The site on the ABM domain-containing protein from Clostridia posed a problem of mixed chemistry. Its helices and strands placed hydrophobic side chains beside charged ones, so a binder had to cover the former without depriving the latter of polar partners. Every structure and outcome described here was computed, and none rests on a binding measurement.

Target sequence: MITILAFMKALPGKENELAEVCALLANEVKVNEKGNFMYKVHVAAADPSEFILVEKYEDEQALEIHRNTAYLKEAKVKFQTLLAVPLQLKFLNELE

Starting nanobody: QVQLVESGGGLVQAGGSLRLSCAASGIIFSKYFMAWYRQDPGKQRALVARILNENYIAYDDSVKGRFTISRDNAKNTVHLQMNSLKPEDTAVYYCNADKNLLFDEYWGQGTQVTVSS

Structure prediction before any mutation:
Amino acid sequence: MITILAFMKALPGKENELAEVCALLANEVKVNEKGNFMYKVHVAAADPSEFILVEKYEDEQALEIHRNTAYLKEAKVKFQTLLAVPLQLKFLNELE
Amino acid sequence: QVQLVESGGGLVQAGGSLRLSCAASGIIFSKYFMAWYRQDPGKQRALVARILNENYIAYDDSVKGRFTISRDNAKNTVHLQMNSLKPEDTAVYYCNADKNLLFDEYWGQGTQVTVSS
């Protein structure tokens, strides 16, 4: 089980558009990726520009499939005009 | 300018061993996921092994127990120790560096591994 937190900061005035891109992306993952167990977009309660995407994959192969999808590559292009800073990822090991 | 340079490929008999090496320059090496991919003729590159640090090492199921990925952040190198080689391990092997696993990746030019029966 691979857990990833993706941290995003929307440019001022781009919060709703970022949320829409993330929602469409999450739907594509849910429909197409059997090895994905979670793909949930969150907005920070104290800051509407801060987004955290929580991702869970069965294994490294499932993550590799996600990385190569056309809809993720399309989202990457859109993020270039929506994010204030480069996307930051944290890879987590789940404690027992 | 980012460069990844593979070495250590060659011809070996089944049951033998090879050690692939990849020297990286032009990146902050410790911040990159380093990986080995293989490519069979007419197919897409497939992940063999990936390493970030001692807490993130992953292998394709077909190589578990036979291959070991390691990295030396002081020398900016990643290695693949390939033991108990089989003819089906024959492929071009590529070094990969990826900062975010989604957006920023670099590739070497590849090194041929040929395992004879």

Residues were numbered sequentially along each chain, without an antibody scheme. Each round mutated the parent sequence, the best nanobody up to that point.

## Round 1: CDR3

D98W, L101W and L102N were made in the starting nanobody, which had no reliable pose and thus no assignable contacts. The variant outperformed it in silico and became the parent sequence.

W101 settled among target A6, L53, H66, L72, L87 and L89, hydrogen-bonding to E55 and, through its backbone, to R67. W98 lay against target R67 and F91, while N102 bonded to the R67 backbone and touched L72. An indole offers a broad nonpolar face and a hydrogen-bond donor, which probably suited this largely hydrophobic pocket with its glutamate.

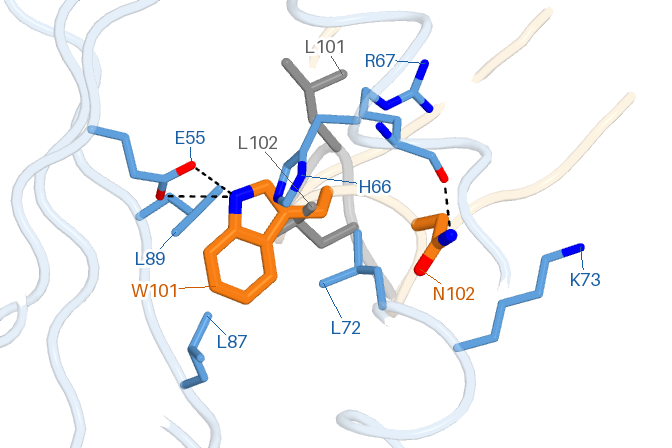
L101W and L102N near target E55, H66 and R67, with old side chains gray, new ones orange and target residues blue. Throughout, dashed lines are the polar contacts of just the one model drawn; some don't hold up in repeat predictions, and the text doesn't count them.

## Round 2: CDR2 and CDR3

R50L, Y56H and N100T altered a salt bridge to target E60 and E64, a contact with F91, and hydrogen bonds to the L87 and L89 backbone, respectively. The variant underperformed badly in silico. No dependable pose remained, perhaps because leucine could not pair with the glutamates.

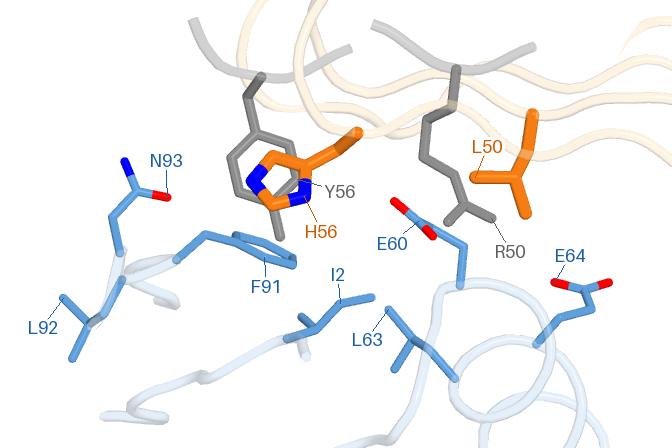
R50L and Y56H near target E60, E64 and F91.

## Round 3: Three polar residues

R50Y and E105L removed salt bridges to target E60/E64 and R67, while N102G removed the amide bonded to R67's backbone. In silico, this combination underperformed. Its placement was uncertain, plausibly for want of charge pairing.

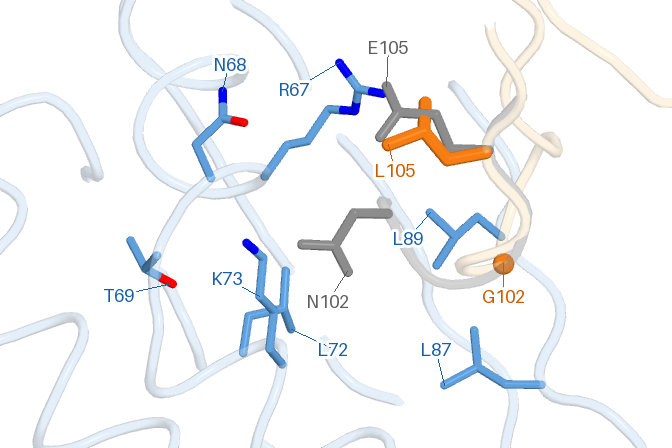
N102G and E105L, overlaid on the parent pose, near target R67 and L72.

## Round 4: Shorter side chains

Y56V replaced a ring resting on target F91, and E105D shortened the acid paired with R67. The pair underperformed by a wide margin in silico. Docking became unreliable, possibly because the shorter residues could not reach their partners.

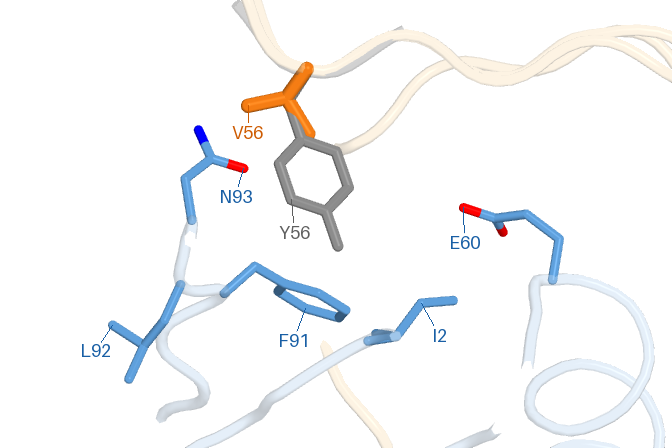
Y56V, overlaid on the parent pose, near target F91 and N93.

## Round 5: CDR1 and CDR3

F33M changed another neighbor of target F91, and N100S a residue bonded to the L87 and L89 backbone. The result greatly outperformed the parent sequence in silico and replaced it.

M33 still touched F91, and S100 kept only the L87 bond. Binder L52, Y56 and W98 gained contacts with target F91, N93 and L63, respectively, although N102 lost L72. Flexible methionine may have let its neighbors settle closer, but neither mutation was tested alone.

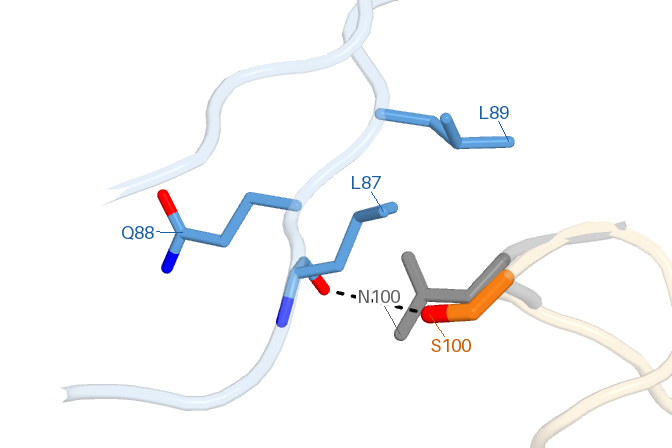
N100S beside target L87, Q88 and L89.

## Round 6: CDR1 and CDR2

M33I changed a contact with target F91, while R50Y and A58R changed residues lying against E60. Heavy underperformance followed in silico, and no pose could be trusted. Arginine at 58 evidently did not compensate, perhaps being too bulky there.

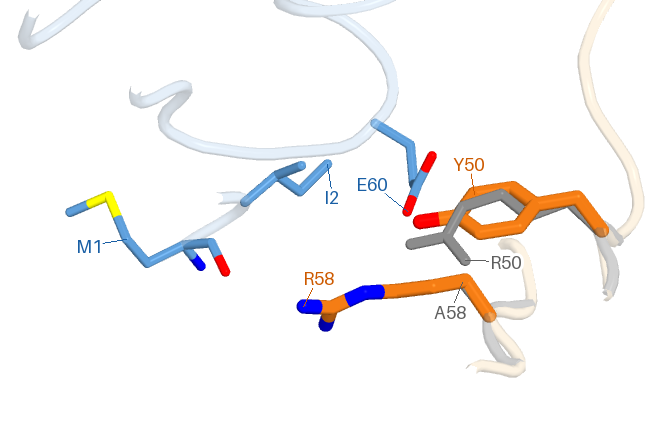
R50Y and A58R, overlaid on the parent pose, near target I2 and E60.

## Round 7: Added charges

Binder N55 bonded through its backbone to target N93, Y56 touched F91 and N93, and N102 bonded to R67's backbone. N55D, Y56R and N102D together underperformed severely in silico, leaving no credible pose. Aspartate lacks asparagine's side-chain donor, which may have mattered at 102.

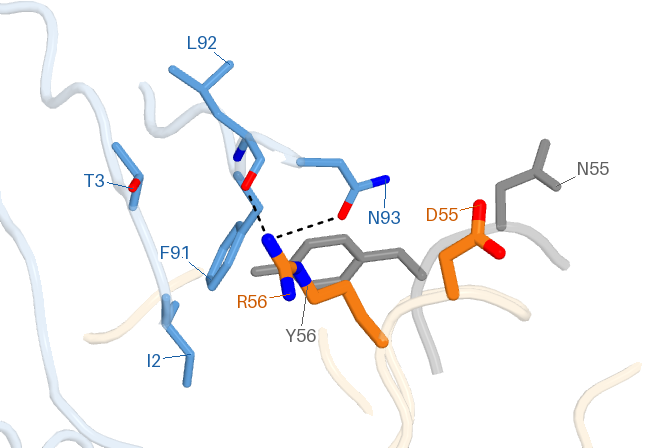
Y56R and N55D near target F91, L92 and N93.

## Round 8: Positions 52, 56 and 100

L52H and Y56F altered two contacts with target F91, and S100G removed the hydroxyl bonded to L87's backbone. This variant underperformed markedly in silico and lacked a settled pose. A more polar residue beside F91 or either lost hydroxyl could have been responsible.

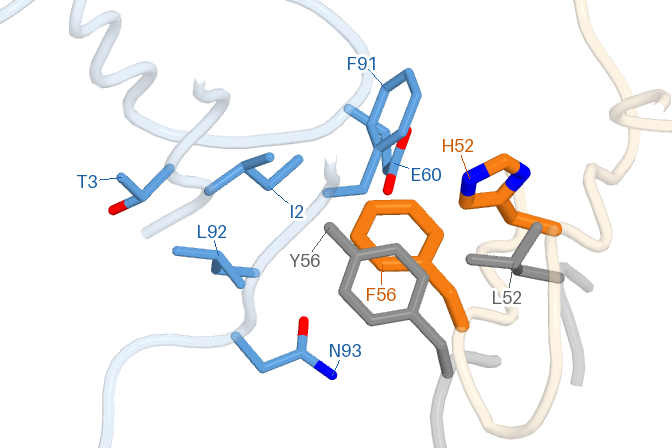
Y56F and L52H near target F91 and N93.

## Round 9: Arginine and tryptophans

R50K changed the partner of target E60, W98F the ring against L63, R67 and F91, and W101L the pocket residue. In silico, the design underperformed sharply, with no reliable placement. Smaller side chains presumably filled the site less well, and leucine could not hydrogen-bond to E55.

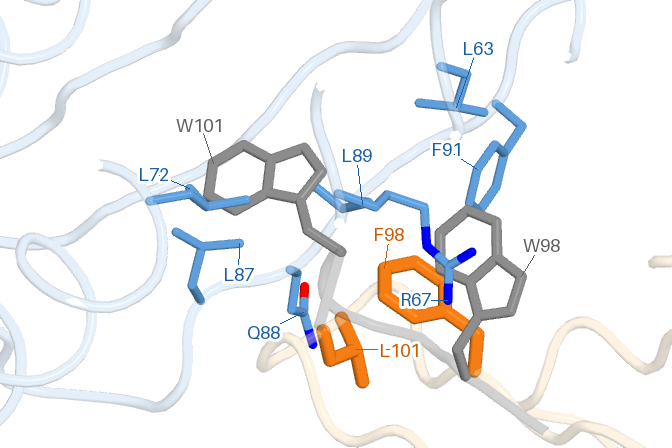
W101L and W98F, overlaid on the parent pose, near target R67, L89 and F91.

## Round 10: Nonpolar substitutions

L52V shortened a contact with target F91, N102I removed the bond to R67, and F103W enlarged a ring lying on L72, K76 and F79. The trio strongly underperformed in silico.

The pose shifted: I102 met target K76, W103 moved to L83 and L87, and W101 lost A6. Without asparagine's hydrogen bond, the loop may have slipped out of register.

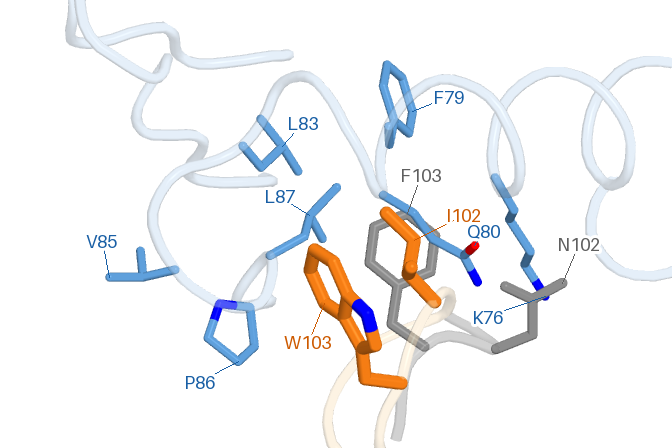
F103W and N102I near target K76, L83 and L87, with the parent overlaid on the new pose.

## Round 11: Positions 28, 100 and 103

I28D changed a residue with no steady contact, S100N restored asparagine beside target L87, and F103W again enlarged the ring on L72, K76 and F79. This design outperformed the parent sequence in silico and was carried forward.

W103 kept those contacts, added A75 and L87, and hydrogen-bonded to the L72 backbone. N100 both bonded to and touched L87, N102 gained L72 and K73, and D28 made no lasting contact. The contrast with round 10 suggested that W103's fit depended on its neighbors, possibly N102.

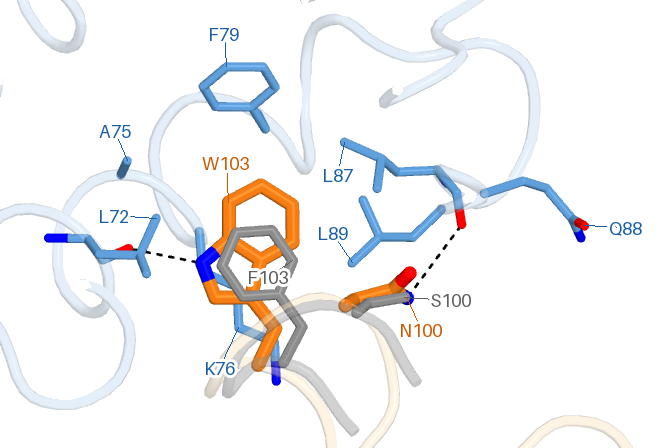
F103W and S100N near target L72, A75, F79 and L87.

## Round 12: Changes of charge

R50Q neutralized the partner of target E60, and N100E replaced the amide bonded to L87's backbone. The mutant underperformed substantially in silico, and its pose was indeterminate. Glutamine cannot form a salt bridge, nor glutamate donate to a carbonyl, so either loss might have sufficed.

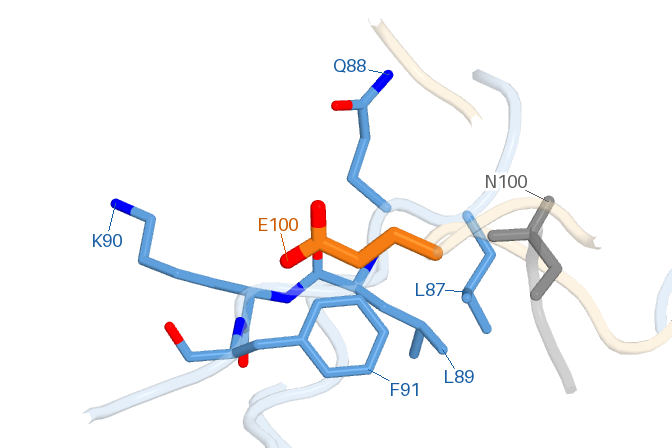
N100E, overlaid on the parent pose, near target L87, Q88 and L89.

## Round 13: Methionines and phenylalanine

Y56M, N100F and W101M replaced residues at target F91/N93, L87 and the E55 pocket, respectively. Pronounced underperformance resulted in silico, without a trustworthy pose. Hydrophobicity alone seemed insufficient, as the new side chains lacked hydrogen-bond donors.

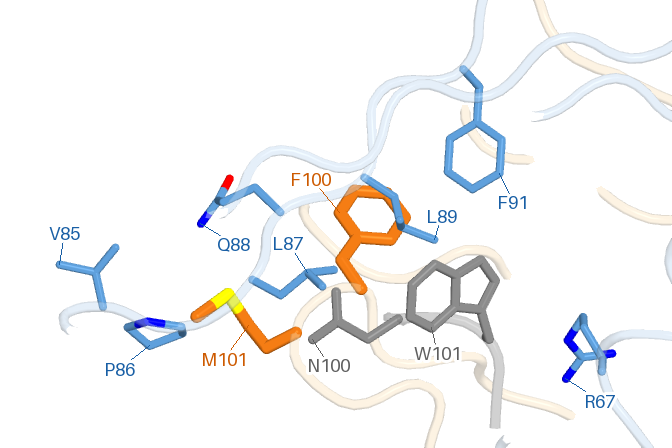
W101M and N100F, overlaid on the parent pose, near target R67, L87 and L89.

## Round 14: Positions 50, 56 and 102

R50L and Y56Q altered contacts with target E60 and F91/N93, and N102S shortened a residue now bonded to the R67 and T69 backbone. In silico, they underperformed considerably. No clear pose emerged; serine may have been too short to bridge both residues.

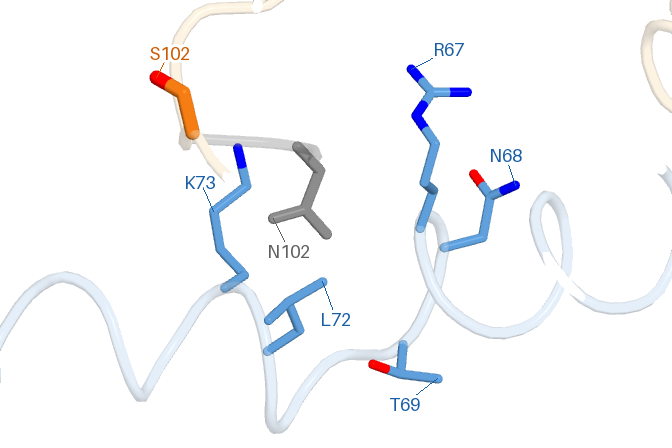
N102S, overlaid on the parent pose, near target R67, T69 and K73.

## Round 15: Adjacent CDR2 residues

N55R and Y56E put opposite charges on the residues meeting target N93 and F91. The variant underperformed drastically in silico and could not be placed reliably. A carboxylate was probably a poor substitute for a ring beside F91.

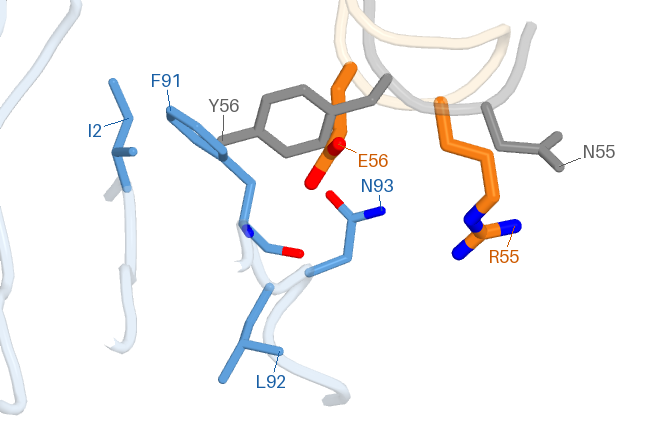
Y56E and N55R near target F91 and N93.

## Round 16: Positions 31, 98 and 102

K31N changed a residue without steady contacts, W98D removed the ring against target L63, R67 and F91, and N102Y replaced the amide bonded to R67 and T69. Together they underperformed greatly in silico.

D98 formed a salt bridge with target R67, but Y102 touched only K76, binder L52 lost F91, and Y56 lost N93. The new ion pair apparently could not repay the lost packing and hydrogen bonds.

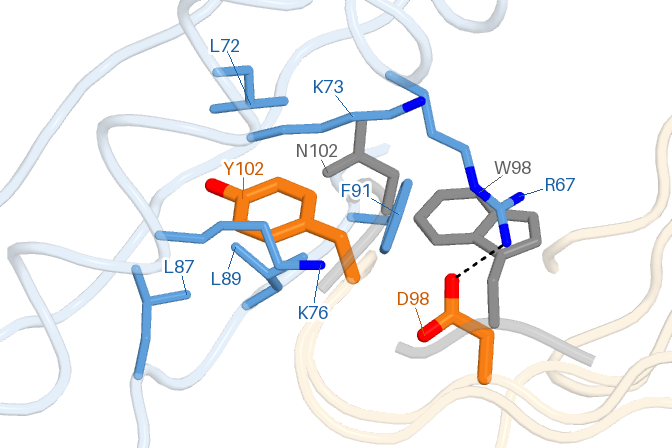
N102Y and W98D near target R67, K76 and F91.

## Round 17: Neighbors of target R67

N96R changed a residue that only grazed target R67, and E105W removed the acid paired with it. The design underperformed steeply in silico, with no convincing pose. Removing a countercharge while adding a like charge was probably unfavorable.

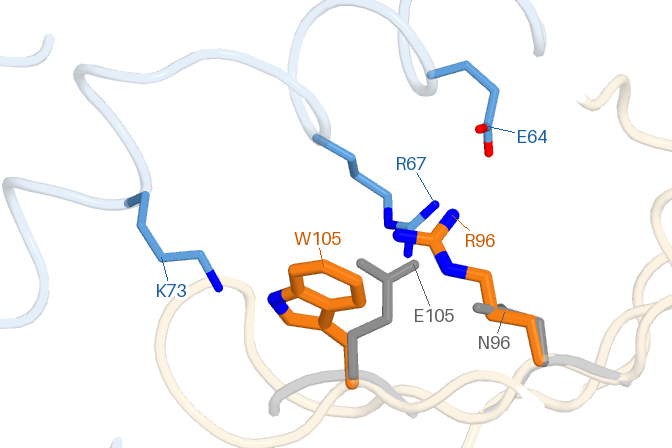
E105W and N96R, overlaid on the parent pose, near target E64 and R67.

## Round 18: Two leucines

R50L and Y56L replaced the partners of target E60 and F91/N93. In silico, the pair underperformed by far, and no pose was dependable. Leucine presumably supplied neither the charge nor the flat ring needed.

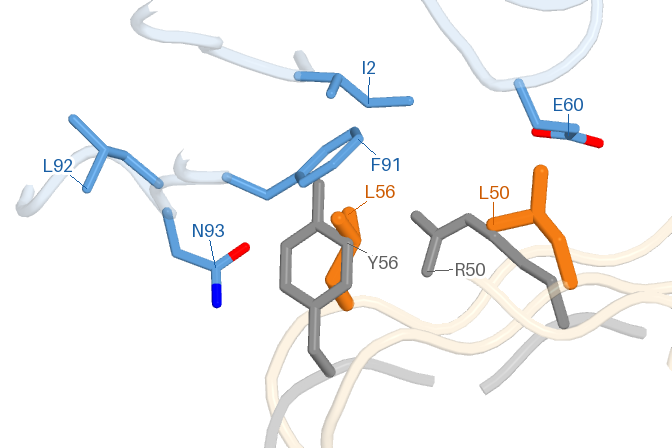
Y56L and R50L near target E60, F91 and N93.

## Round 19: Neighbors of target F91

M33I and L52F reshaped two side chains touching target F91. They underperformed heavily in silico. I33 kept that contact, but F52 had no steady partner, and binder L47 and Y56 lost target E60 and N93. Branching or added bulk may have disturbed a close fit.

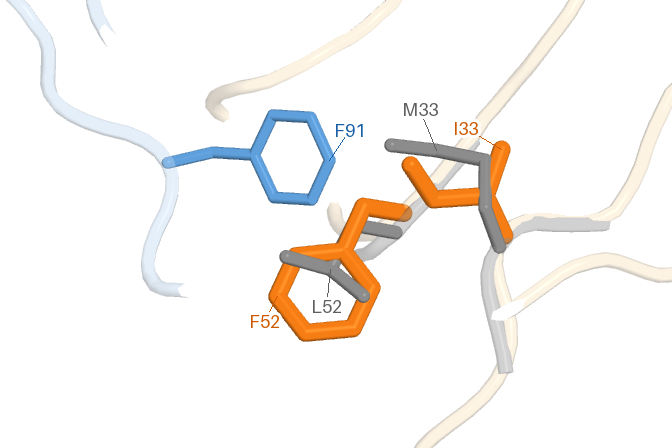
M33I and L52F beside target F91.

## What the predictions favored

The round 11 design was best overall, far outperforming the start in silico with a confidently modelled interface. It carried I28D, F33M, D98W, L101W, L102N and F103W.

Final nanobody: QVQLVESGGGLVQAGGSLRLSCAASGIDFSKYMMAWYRQDPGKQRALVARILNENYIAYDDSVKGRFTISRDNAKNTVHLQMNSLKPEDTAVYYCNAWKNWNWDEYWGQGTQVTVSS

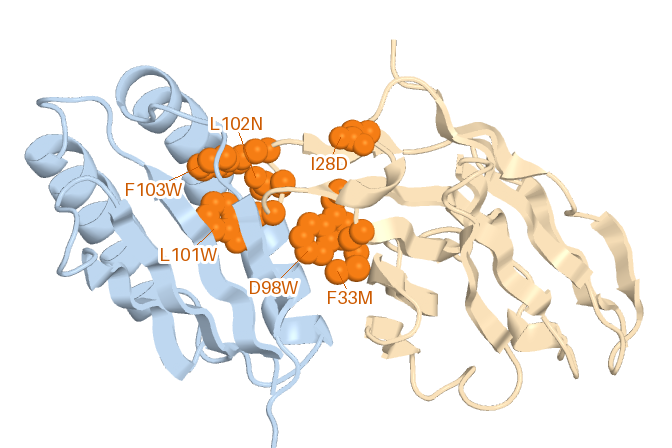
The final complex, with the target pale blue, the binder pale orange and side chains differing from the start as orange spheres.

Because mutations always came in groups, preferences at single positions remained inferences. The predictions favored three CDR3 tryptophans: W101 in the pocket containing target E55, W98 against L63, R67 and F91, and W103 along L72, A75, K76 and F79. Small polar side chains bonded to the target backbone, with asparagine or serine at binder position 100 and asparagine at 102.

Binder M33, L52 and Y56 enclosed target F91. Binder R50 and E105 supplied countercharges for target E60 and R67, and framework Y37 hydrogen-bonded to E64 and R67. The predictions disfavored variants that broke these ion pairs, shrank W98 or W101, replaced L52 or Y56, or put bulky or acidic residues at 100 or 102.